The target was a DUF47 family protein.

Target sequence: MSPRLSSFLQFKIQSTRRLLGWITPKRGEDVLKMVEDHLELTKNAVSSLYKLVESASEDGEDTKRLYNSLSALEMEADDLRRQMVQELTKGEMFPEEREDLMELVRAVDWIADWSKEAGRILIVIPFRKSPQAMKKAAQDMCRANLDCVTVLAKCIHELHANNHKEALNLANQVELLEEDLDELYSIARGYLAIMEFTDFSTGSLILLNMFLNALETIADWCENTADIVRAIAVRIQ

Starting minibinder sequence: MRLLGFSDAKYDEDTDVMVRRAASLGVDLTGLLEEYRRARAAFSASSGSSKAARIARLLELLDIFDRIKKEAKQARKEARR

The predicted pose of the binder on its target:
Amino acid sequence: MSPRLSSFLQFKIQSTRRLLGWITPKRGEDVLKMVEDHLELTKNAVSSLYKLVESASEDGEDTKRLYNSLSALEMEADDLRRQMVQELTKGEMFPEEREDLMELVRAVDWIADWSKEAGRILIVIPFRKSPQAMKKAAQDMCRANLDCVTVLAKCIHELHANNHKEALNLANQVELLEEDLDELYSIARGYLAIMEFTDFSTGSLILLNMFLNALETIADWCENTADIVRAIAVRIQ
Amino acid sequence: MRLLGFSDAKYDEDTDVMVRRAASLGVDLTGLLEEYRRARAAFSASSGSSKAARIARLLELLDIFDRIKKEAKQARKEARR
Repeated sequence: MSPRLSSFLQFKIQSTRRLLGWITPKRGEDVLKMVEDHLELTKNAVSSLYKLVESASEDGEDTKRLYNSLSALEMEADDLRRQMVQELTKGEMFPEEREDLMELVRAVDWIADWSKEAGRILIVIPFRKSPQAMKKAAQDMCRANLDCVTVLAKCIHELHANNHKEALNLANQVELLEEDLDELYSIARGYLAIMEFTDFSTGSLILLNMFLNALETIADWCENTADIVRAIAVRIQ
Repeated sequence: MRLLGFSDAKYDEDTDVMVRRAASLGVDLTGLLEEYRRARAAFSASSGSSKAARIARLLELLDIFDRIKKEAKQARKEARR
């Protein structure tokens, strides 16, 4: 192999890597920043859902206003999701990176979307009339969801900052928090099975079950998002 | 049924994504997806039925949804090993 042929091959390889690196790493970092911004909106939506559940547990006088606030936050998050999708379709990017980031964008949006769904269900059932144990369980699930999304936001921040070890550590914490919420969900389902629900129609009991499932689904998507972060962190190491 | 009207598309979409993610991990949930789709069609067709019949269809649908979530979650847990 002559030095000229070896040098030519090295130049071709280096030129290709430089072009792809210039396009791919910068585009991915811009989208990760937007995911970070989306998670702030989503954290506010989860917090707003928590306030809505507290209101519905007590007197329910503010539930419509609180739901409208939650719905507005979800709308802002969905607008940002569309912008992120535009960014992912505009530029040159490795197909695997685009797919991972597209999955990430969809996953974080589902957290906000399911928060709105939980709120939509809650405002049509007589939740104030639930046993105190059920009200407590729902509030504990909301607290756990807020903790999940708060840790997840830190996880994305660390991924964007190239602190992959810390991002993976935070992803593991999200998983543990989701496991805690899954246990709370199982307990709350148990209350549906054994407790008396005065003034609940059969349809309202079904909607209450759907509400609890929506609360668990929020945490499921936080954990799903953490898994996508793991995949991204491993690939770009 | 309007009781679920504002959420039906969301359950369908979530189910499709869960099955697709499980497939990318080597776990085939298409049988459960077909069960879900049959239950979803049966629930949609029950709008003229008694309240008890509509409730039964909804409960079947929600059970299958929960089963898909459980299986998809297990697939992710096994992939982490």

Every structure and every effect on binding described here was computed, and none was measured in an experiment.

## Design 1: E13L and L58Y

In the starting binder, E13 on helix 1 lay against target W110, and L58 on helix 3 against target I206. With E13L and L58Y, predicted affinity fell. L13 still met W110 and Y58 reached target M210 as well as I206, but binder D14 lost its packing against target W114. That loss may have mattered, although neither change could be blamed individually.

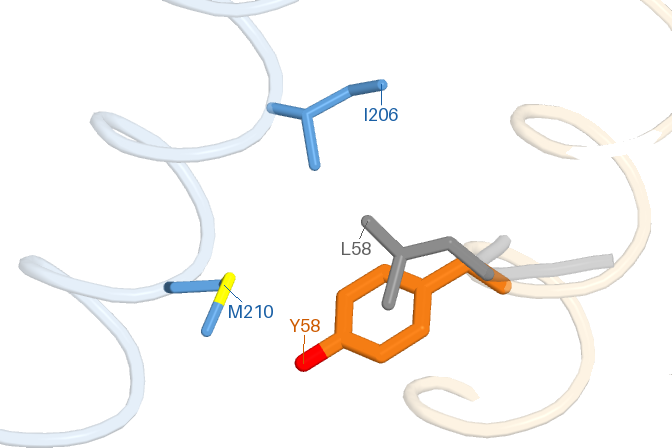
L58Y beside target I206 and M210, with the old side chain in gray, the new one in orange and target residues in blue. The close-ups each come from a single predicted structure, whose polar contacts are dashed; only those that persist from model to model count as bonds in the text.

## Design 2: Y11L and I55S

Y11L replaced a ring that rested on target W114, and I55S shortened a side chain touching target T202 and I206. The design ranked lower than the start. L11 kept the contact with W114, whereas S55 only grazed I206. Both changes reduced side-chain size, so poorer coverage of nonpolar target surface was a likely cause.

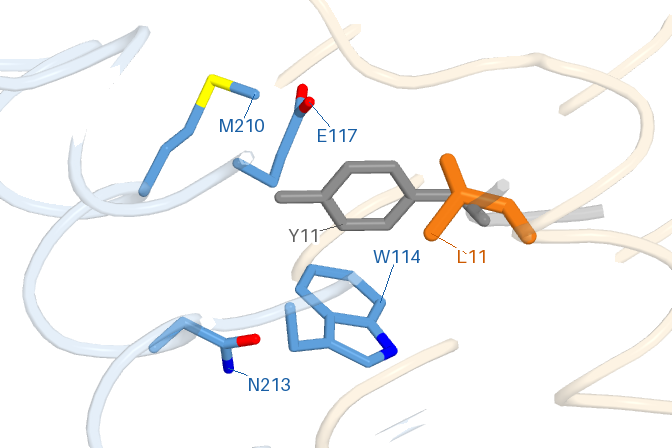
Y11L with target W114, E117, M210 and N213.

## Design 3: F6W and R80Y

F6W enlarged a binder loop residue that brushed target R120. R80Y removed an arginine on helix 3 that formed salt bridges with target E175, E223 and D227, close to the positive R230. The result was a poorer predicted binder than the start. W6 settled against R120 and Y80 against D227 and R230, but the added packing apparently could not repay the lost salt bridges.

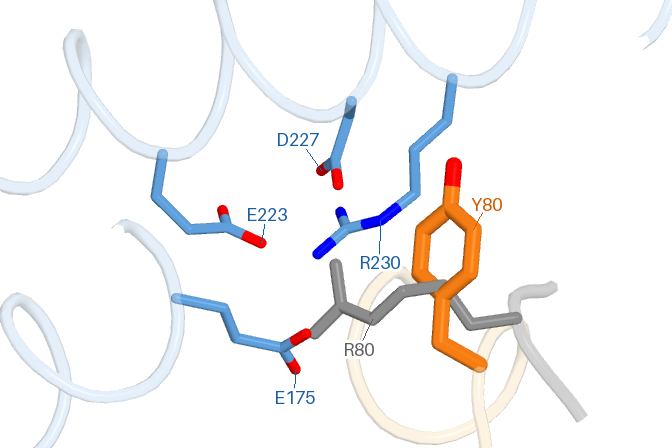
R80Y among target E175, E223, D227 and R230.

## Design 4: R80E

R80E, made alone, reversed the charge facing target E175, E223 and D227. It was predicted to diminish binding. E80 paired with target R230, yet it also placed a negative charge beside those acidic residues. Their repulsion probably outweighed the new attraction, suggesting that the net charge of the patch mattered more than any single partner.

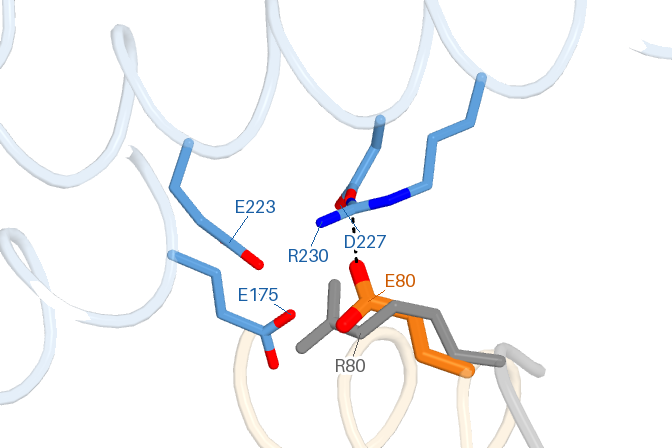
R80E with target E175, E223, D227 and R230.

## Design 5: K73L

Binder K73, on helix 3, formed salt bridges with target E178 and D182. After K73L, predicted affinity fell below that of the start. The leucine made only a glancing contact with target E223. Because this change came alone, it was good evidence for the value of lysine here, most likely as a counter-charge to the surrounding carboxylates.

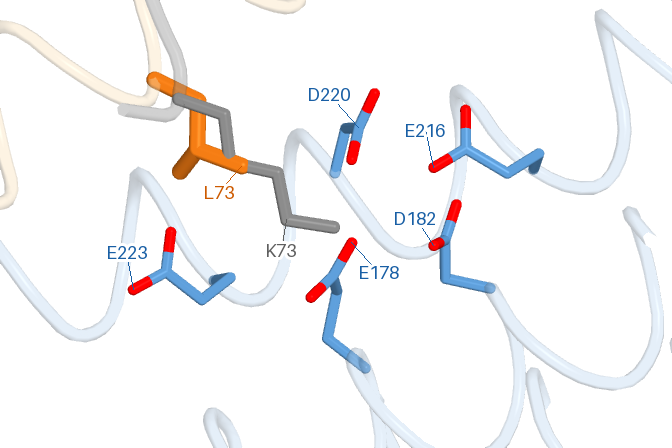
K73L near target E178, D182, E216, D220 and E223.

## Design 6: R76I

R76I removed another positive charge from helix 3, one that paired with target E223 and D227 and lay against N224. Predicted binding was essentially unchanged, and the start remained the working design. I76 scarcely reached E223, but new salt bridges joined binder R21 to target D227 and binder K73 to target D220. These neighbors may have covered for the missing arginine.

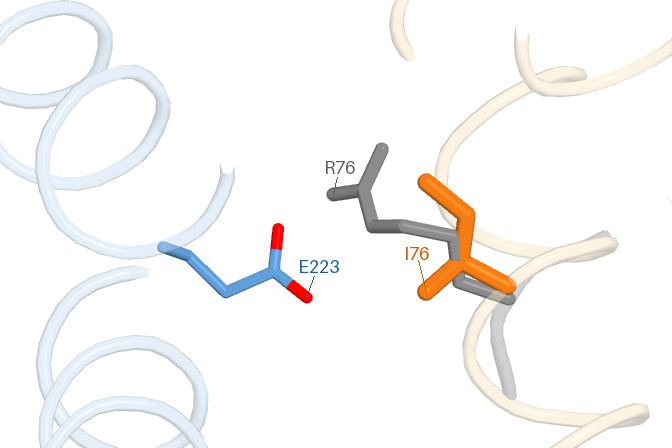
R76I near target E223, with the old binder laid onto the new pose.

## Design 7: V17Q and L62H

V17Q and L62H put polar groups at two nonpolar contacts: V17 of helix 1 had touched target W221, and L62 of helix 3 target M210. Predicted affinity rose sharply, and this became the working design.

Q17 retained W221, extended to target R106 and donated or accepted a hydrogen bond at target W110, while H62 stayed on M210. Binder M18 and R21 also came to rest on W221, and R21 took over from binder R76 in pairing with target D227. Glutamine plausibly suited the site because its methylene groups can cover a ring while its amide reaches a polar partner. The share owed to each change was not resolved.

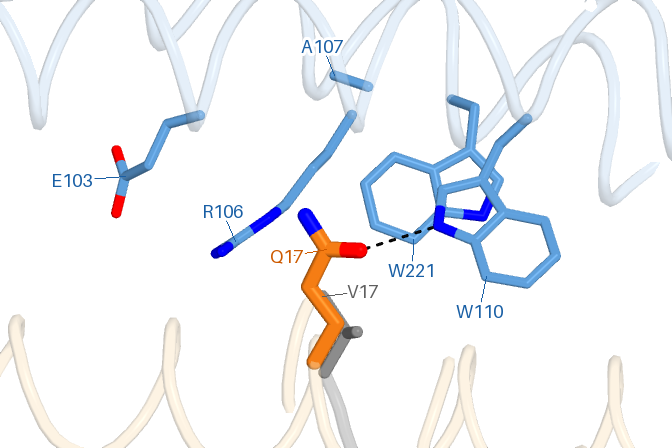
V17Q with target E103, R106, A107, W110 and W221.

## Design 8: L4F and D14T

L4F altered a loop residue with no lasting target contact. D14T altered one nestled among target W110, W114 and W221 and hydrogen-bonded to the latter two. The pair was predicted to boost binding, and both changes were carried forward.

F4 found target G203 and L207. T14 preserved the tryptophan packing and the hydrogen bond to W114, giving up the bond to W221. The gain could have come from anchoring the loop, from avoiding the cost of burying a charge among aromatic rings, or from both.

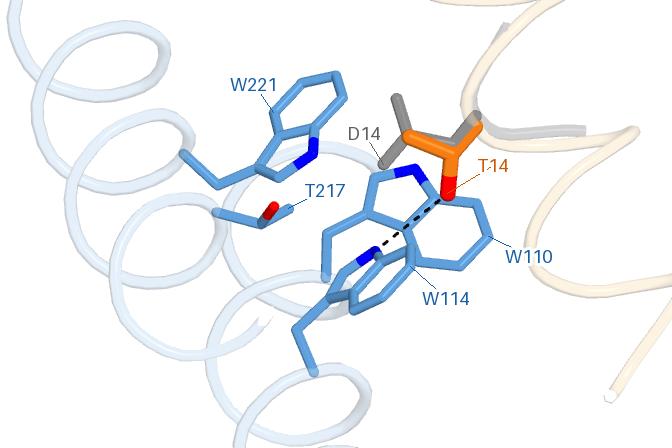
D14T amid target W110, W114, T217 and W221.

## Design 9: T14Y and H62M

In the working design, T14 sat among the target tryptophans and H62 touched target M210 and N213. The design carrying T14Y and H62M ranked lower. Y14 kept the tryptophan contacts, added target T217 and hydrogen-bonded to D220, while M62 held only M210. Binder R21 and R76 lost contacts with target D227, and binder L58 left M210. The bulky tyrosine may have gained its contacts at its neighbors' expense, or the histidine may have been missed.

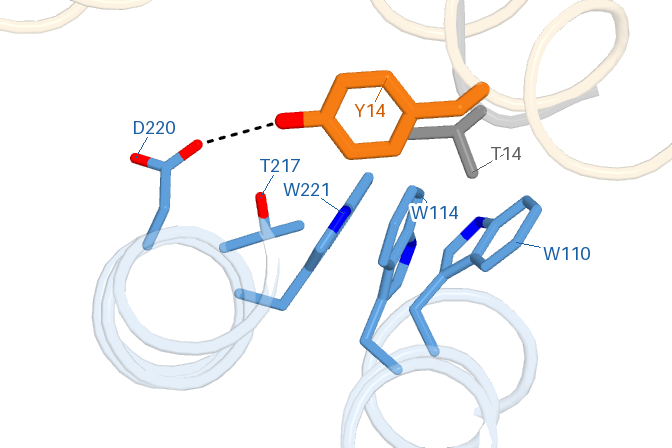
T14Y with target W110, W114, T217, D220 and W221.

## Design 10: H62K and D66Q

H62K replaced the histidine lying on target M210 and N213, and D66Q neutralized an aspartate that paired with target R189 and hydrogen-bonded to N213. Predicted affinity fell steeply. Q66 kept the hydrogen bond without the salt bridge, and K62 lay against target N209, close to R189. Together the changes exchanged attraction to that arginine for repulsion, a likely source of the large penalty.

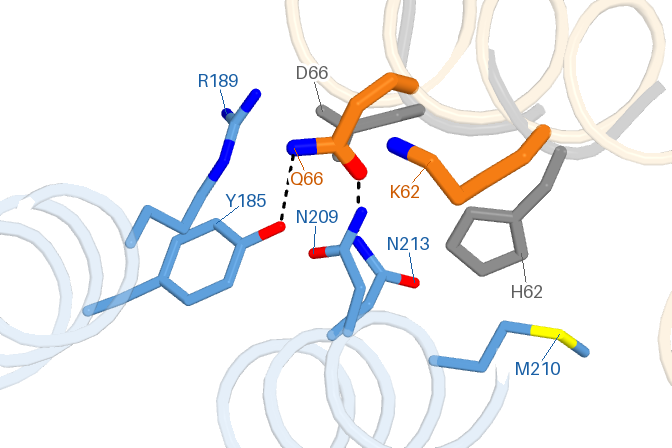
D66Q and H62K near target Y185, R189, N209, M210 and N213.

## Design 11: F6V and R21Q

F6V trimmed a loop ring that now rested on target M210. R21Q replaced a helix 1 arginine that hydrogen-bonded to target N224, paired with D227 and touched I228. The result ranked about level with the working design and was not kept. V6 had no persistent contact, Q21 hydrogen-bonded to target E103 and N224, and binder R76 regained its salt bridge to D227. Either both changes mattered little or their effects cancelled.

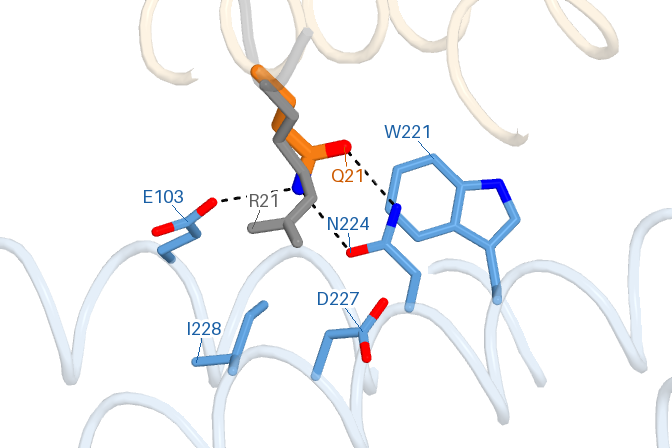
R21Q with target E103, W221, N224, D227 and I228.

## Design 12: E13W and R76L

E13W enlarged the residue on target W110, while R76L replaced an arginine that paired with target D220 and E223 and lay against N224 and D227. Predicted affinity hardly moved, leaving the working design in place. W13 covered target R106 and W110, but binder T14 and Q17 lost contacts with W110, so the new ring may simply have traded one interaction for another. L76 no longer engaged the target, again suggesting that this arginine was dispensable.

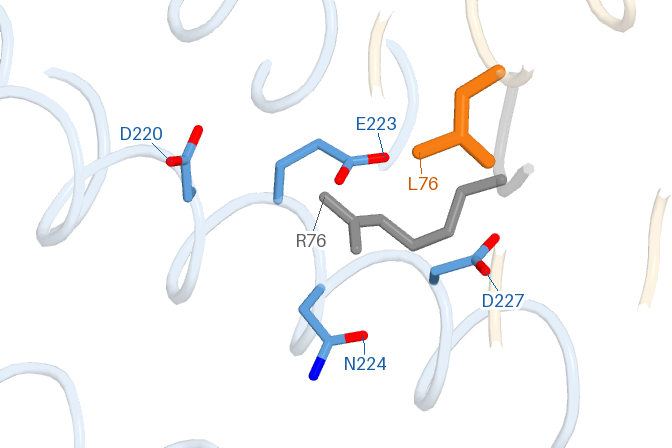
R76L beside target D220, E223, N224 and D227.

## Design 13: L58K and K73R

Before L58K and K73R, binder L58 touched target I206 and M210, and K73 paired with target E178, D182 and E216. The changes gave an equivalent predicted binder and were not adopted. K58 retained M210, presumably through its hydrocarbon stem. R73 preserved the salt bridges and added one to target D220, consistent with either basic residue serving here. Binder T14 and Q17 again lost contacts with target W110, perhaps offsetting any gain.

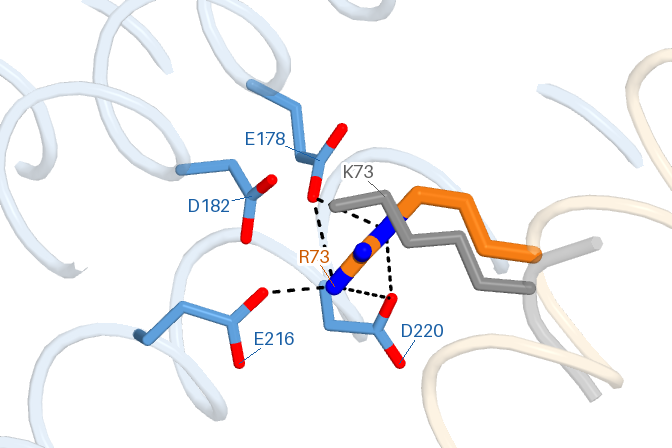
K73R among target E178, D182, E216 and D220.

## Design 14: R21Q

R21Q was next made alone, replacing the arginine that contacted target N224, D227 and I228 while leaving binder F6 intact. This design ranked higher and became the working design.

Q21 kept the hydrogen bond to N224 and lay against target W221. In the binder loop, F4 gained target I121, and S7 hydrogen-bonded to target E117 and R120. A better overall fit evidently may have outweighed the lost salt bridge. Design 11 differed from this one only by F6V, implying that loss of the ring had masked the benefit.

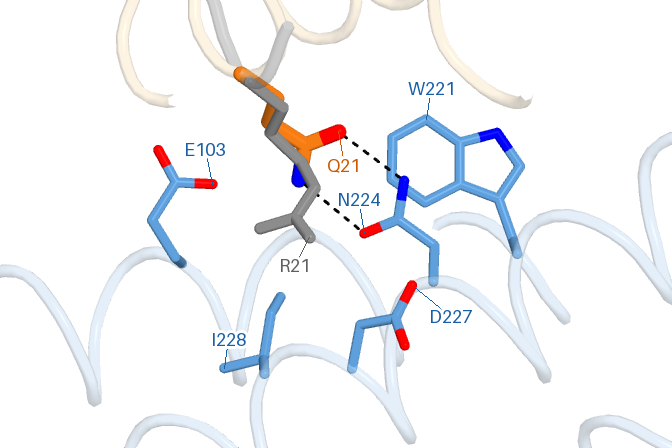
R21Q beside target E103, W221, N224, D227 and I228.

## Design 15: H62S and K70D

H62S shortened the residue on target M210 and N213, and K70D reversed a helix 3 charge that sat near target R189. The combination was predicted to diminish binding. S62 merely skimmed target N209 and M210, and D70 found no stable partner. Relieving the repulsion from R189 thus created no salt bridge and probably did not compensate for the histidine's lost packing.

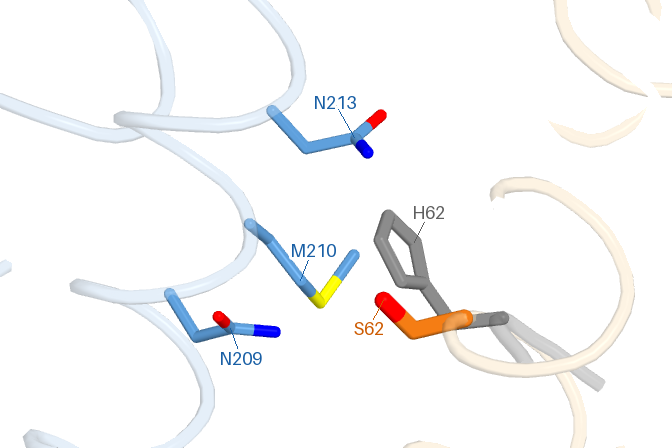
H62S with target N209, M210 and N213.

## Design 16: Y11E and K73M

Y11E put an acid in place of the ring on target W114, and K73M removed the charge paired with target E178, D182 and E216. This was a far poorer predicted binder. E11 lost its hold on the target, M73 lay against target D220, and the whole binder shifted, with F4 leaving target I121, V124 and L207 for W114. Removing an anchor from each contacting helix may have unseated the original arrangement.

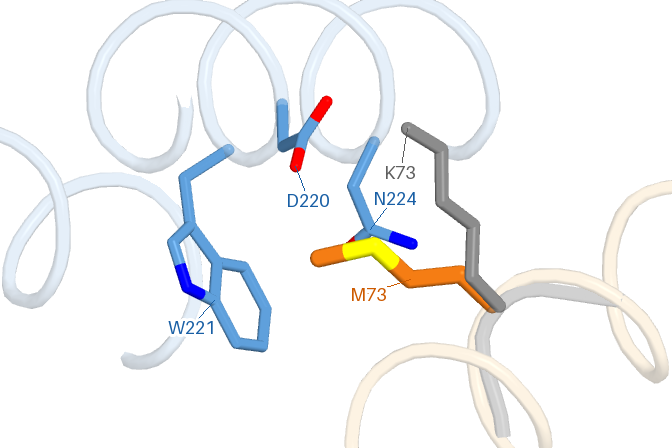
K73M near target D220, W221 and N224, with the old binder laid onto the new pose.

## Design 17: R20K and K69L

R20K changed a helix 1 residue that had no regular target partner. K69L removed a helix 3 lysine that hydrogen-bonded to target T217 and N213, including the N213 backbone, and paired with E216. The design ranked far lower. L69 kept only packing against T217, K20 approached the like-charged target R106, and binder F4 lost target I121, V124 and L207. Loss of the lysine's polar network seemed the likeliest cause, although K69L was not tested alone.

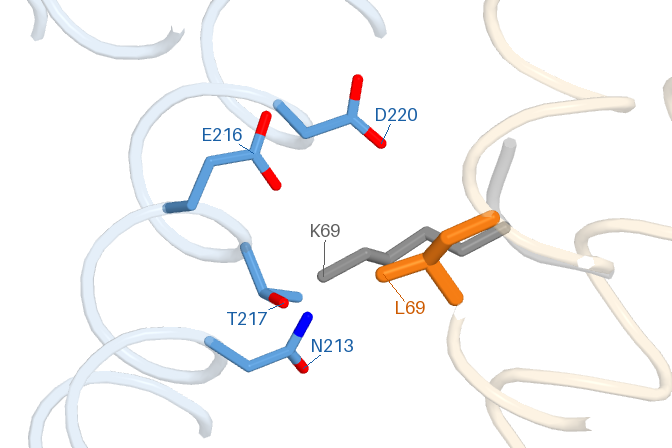
K69L with target N213, E216, T217 and D220.

## Design 18: S7Q and E13D

S7Q lengthened the loop serine bonded to target E117 and R120, and E13D shortened the acid on target W110. Predicted affinity stayed about the same, and neither change was kept. D13 still touched W110, whereas Q7 lost the hydrogen bonds. The contacts did not explain why this loss was tolerated.

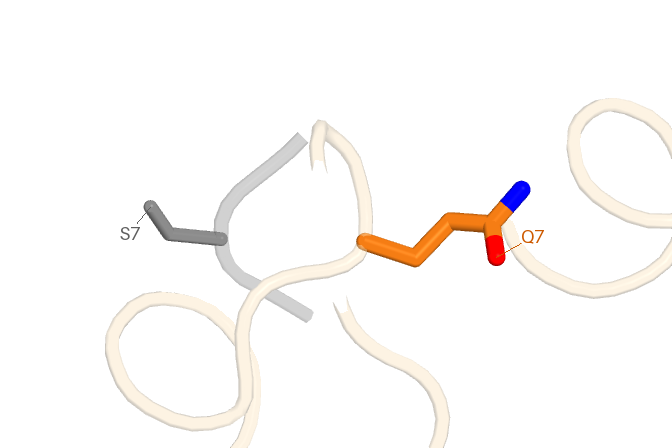
S7Q, with the old binder laid onto the new pose and no target residue close enough to be drawn.

## What the predictions favored

Design 14 ranked highest overall. It carried L4F, D14T, V17Q, R21Q and L62H and was a far better predicted binder than the start, with a confidently modelled interface.

Final sequence: MRLFGFSDAKYDETTDQMVRQAASLGVDLTGLLEEYRRARAAFSASSGSSKAARIARLLELHDIFDRIKKEAKQARKEARR

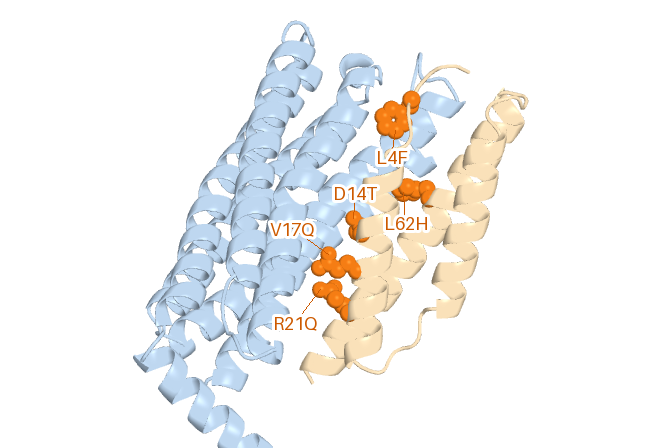
The final complex, with the target in pale blue, the binder in pale orange and side chains that differ from the start as orange spheres.

Against target W110, W114 and W221, the predictions favored neutral polar side chains that could both pack and hydrogen-bond: binder T14, Q17 and Q21, flanked by Y11 and M18. Of the retained changes, only R21Q was shown to help alone. In the binder loop, aromatic F4 and F6 suited the nonpolar surface of target I121, V124, L207 and M210. On helix 3, I55 and L58 covered target I206, and H62 spanned target M210 and N213. Every design that replaced H62 ranked lower, though each also carried a second change.

Farther along helix 3, the predictions favored positive charge facing the target's acids: lysine at binder position 69, lysine or arginine at 73, and arginine at 80. Binder positions 7, 13 and 76 each tolerated some substitution. The predictions argued against neutralizing 69, 73 or 80 and against an acid at 80. On the evidence of paired changes, they also disfavored adding positive charge near target R189, placing a bulky ring at binder position 14, and shrinking the side chains at binder positions 6, 11, 55 and 62.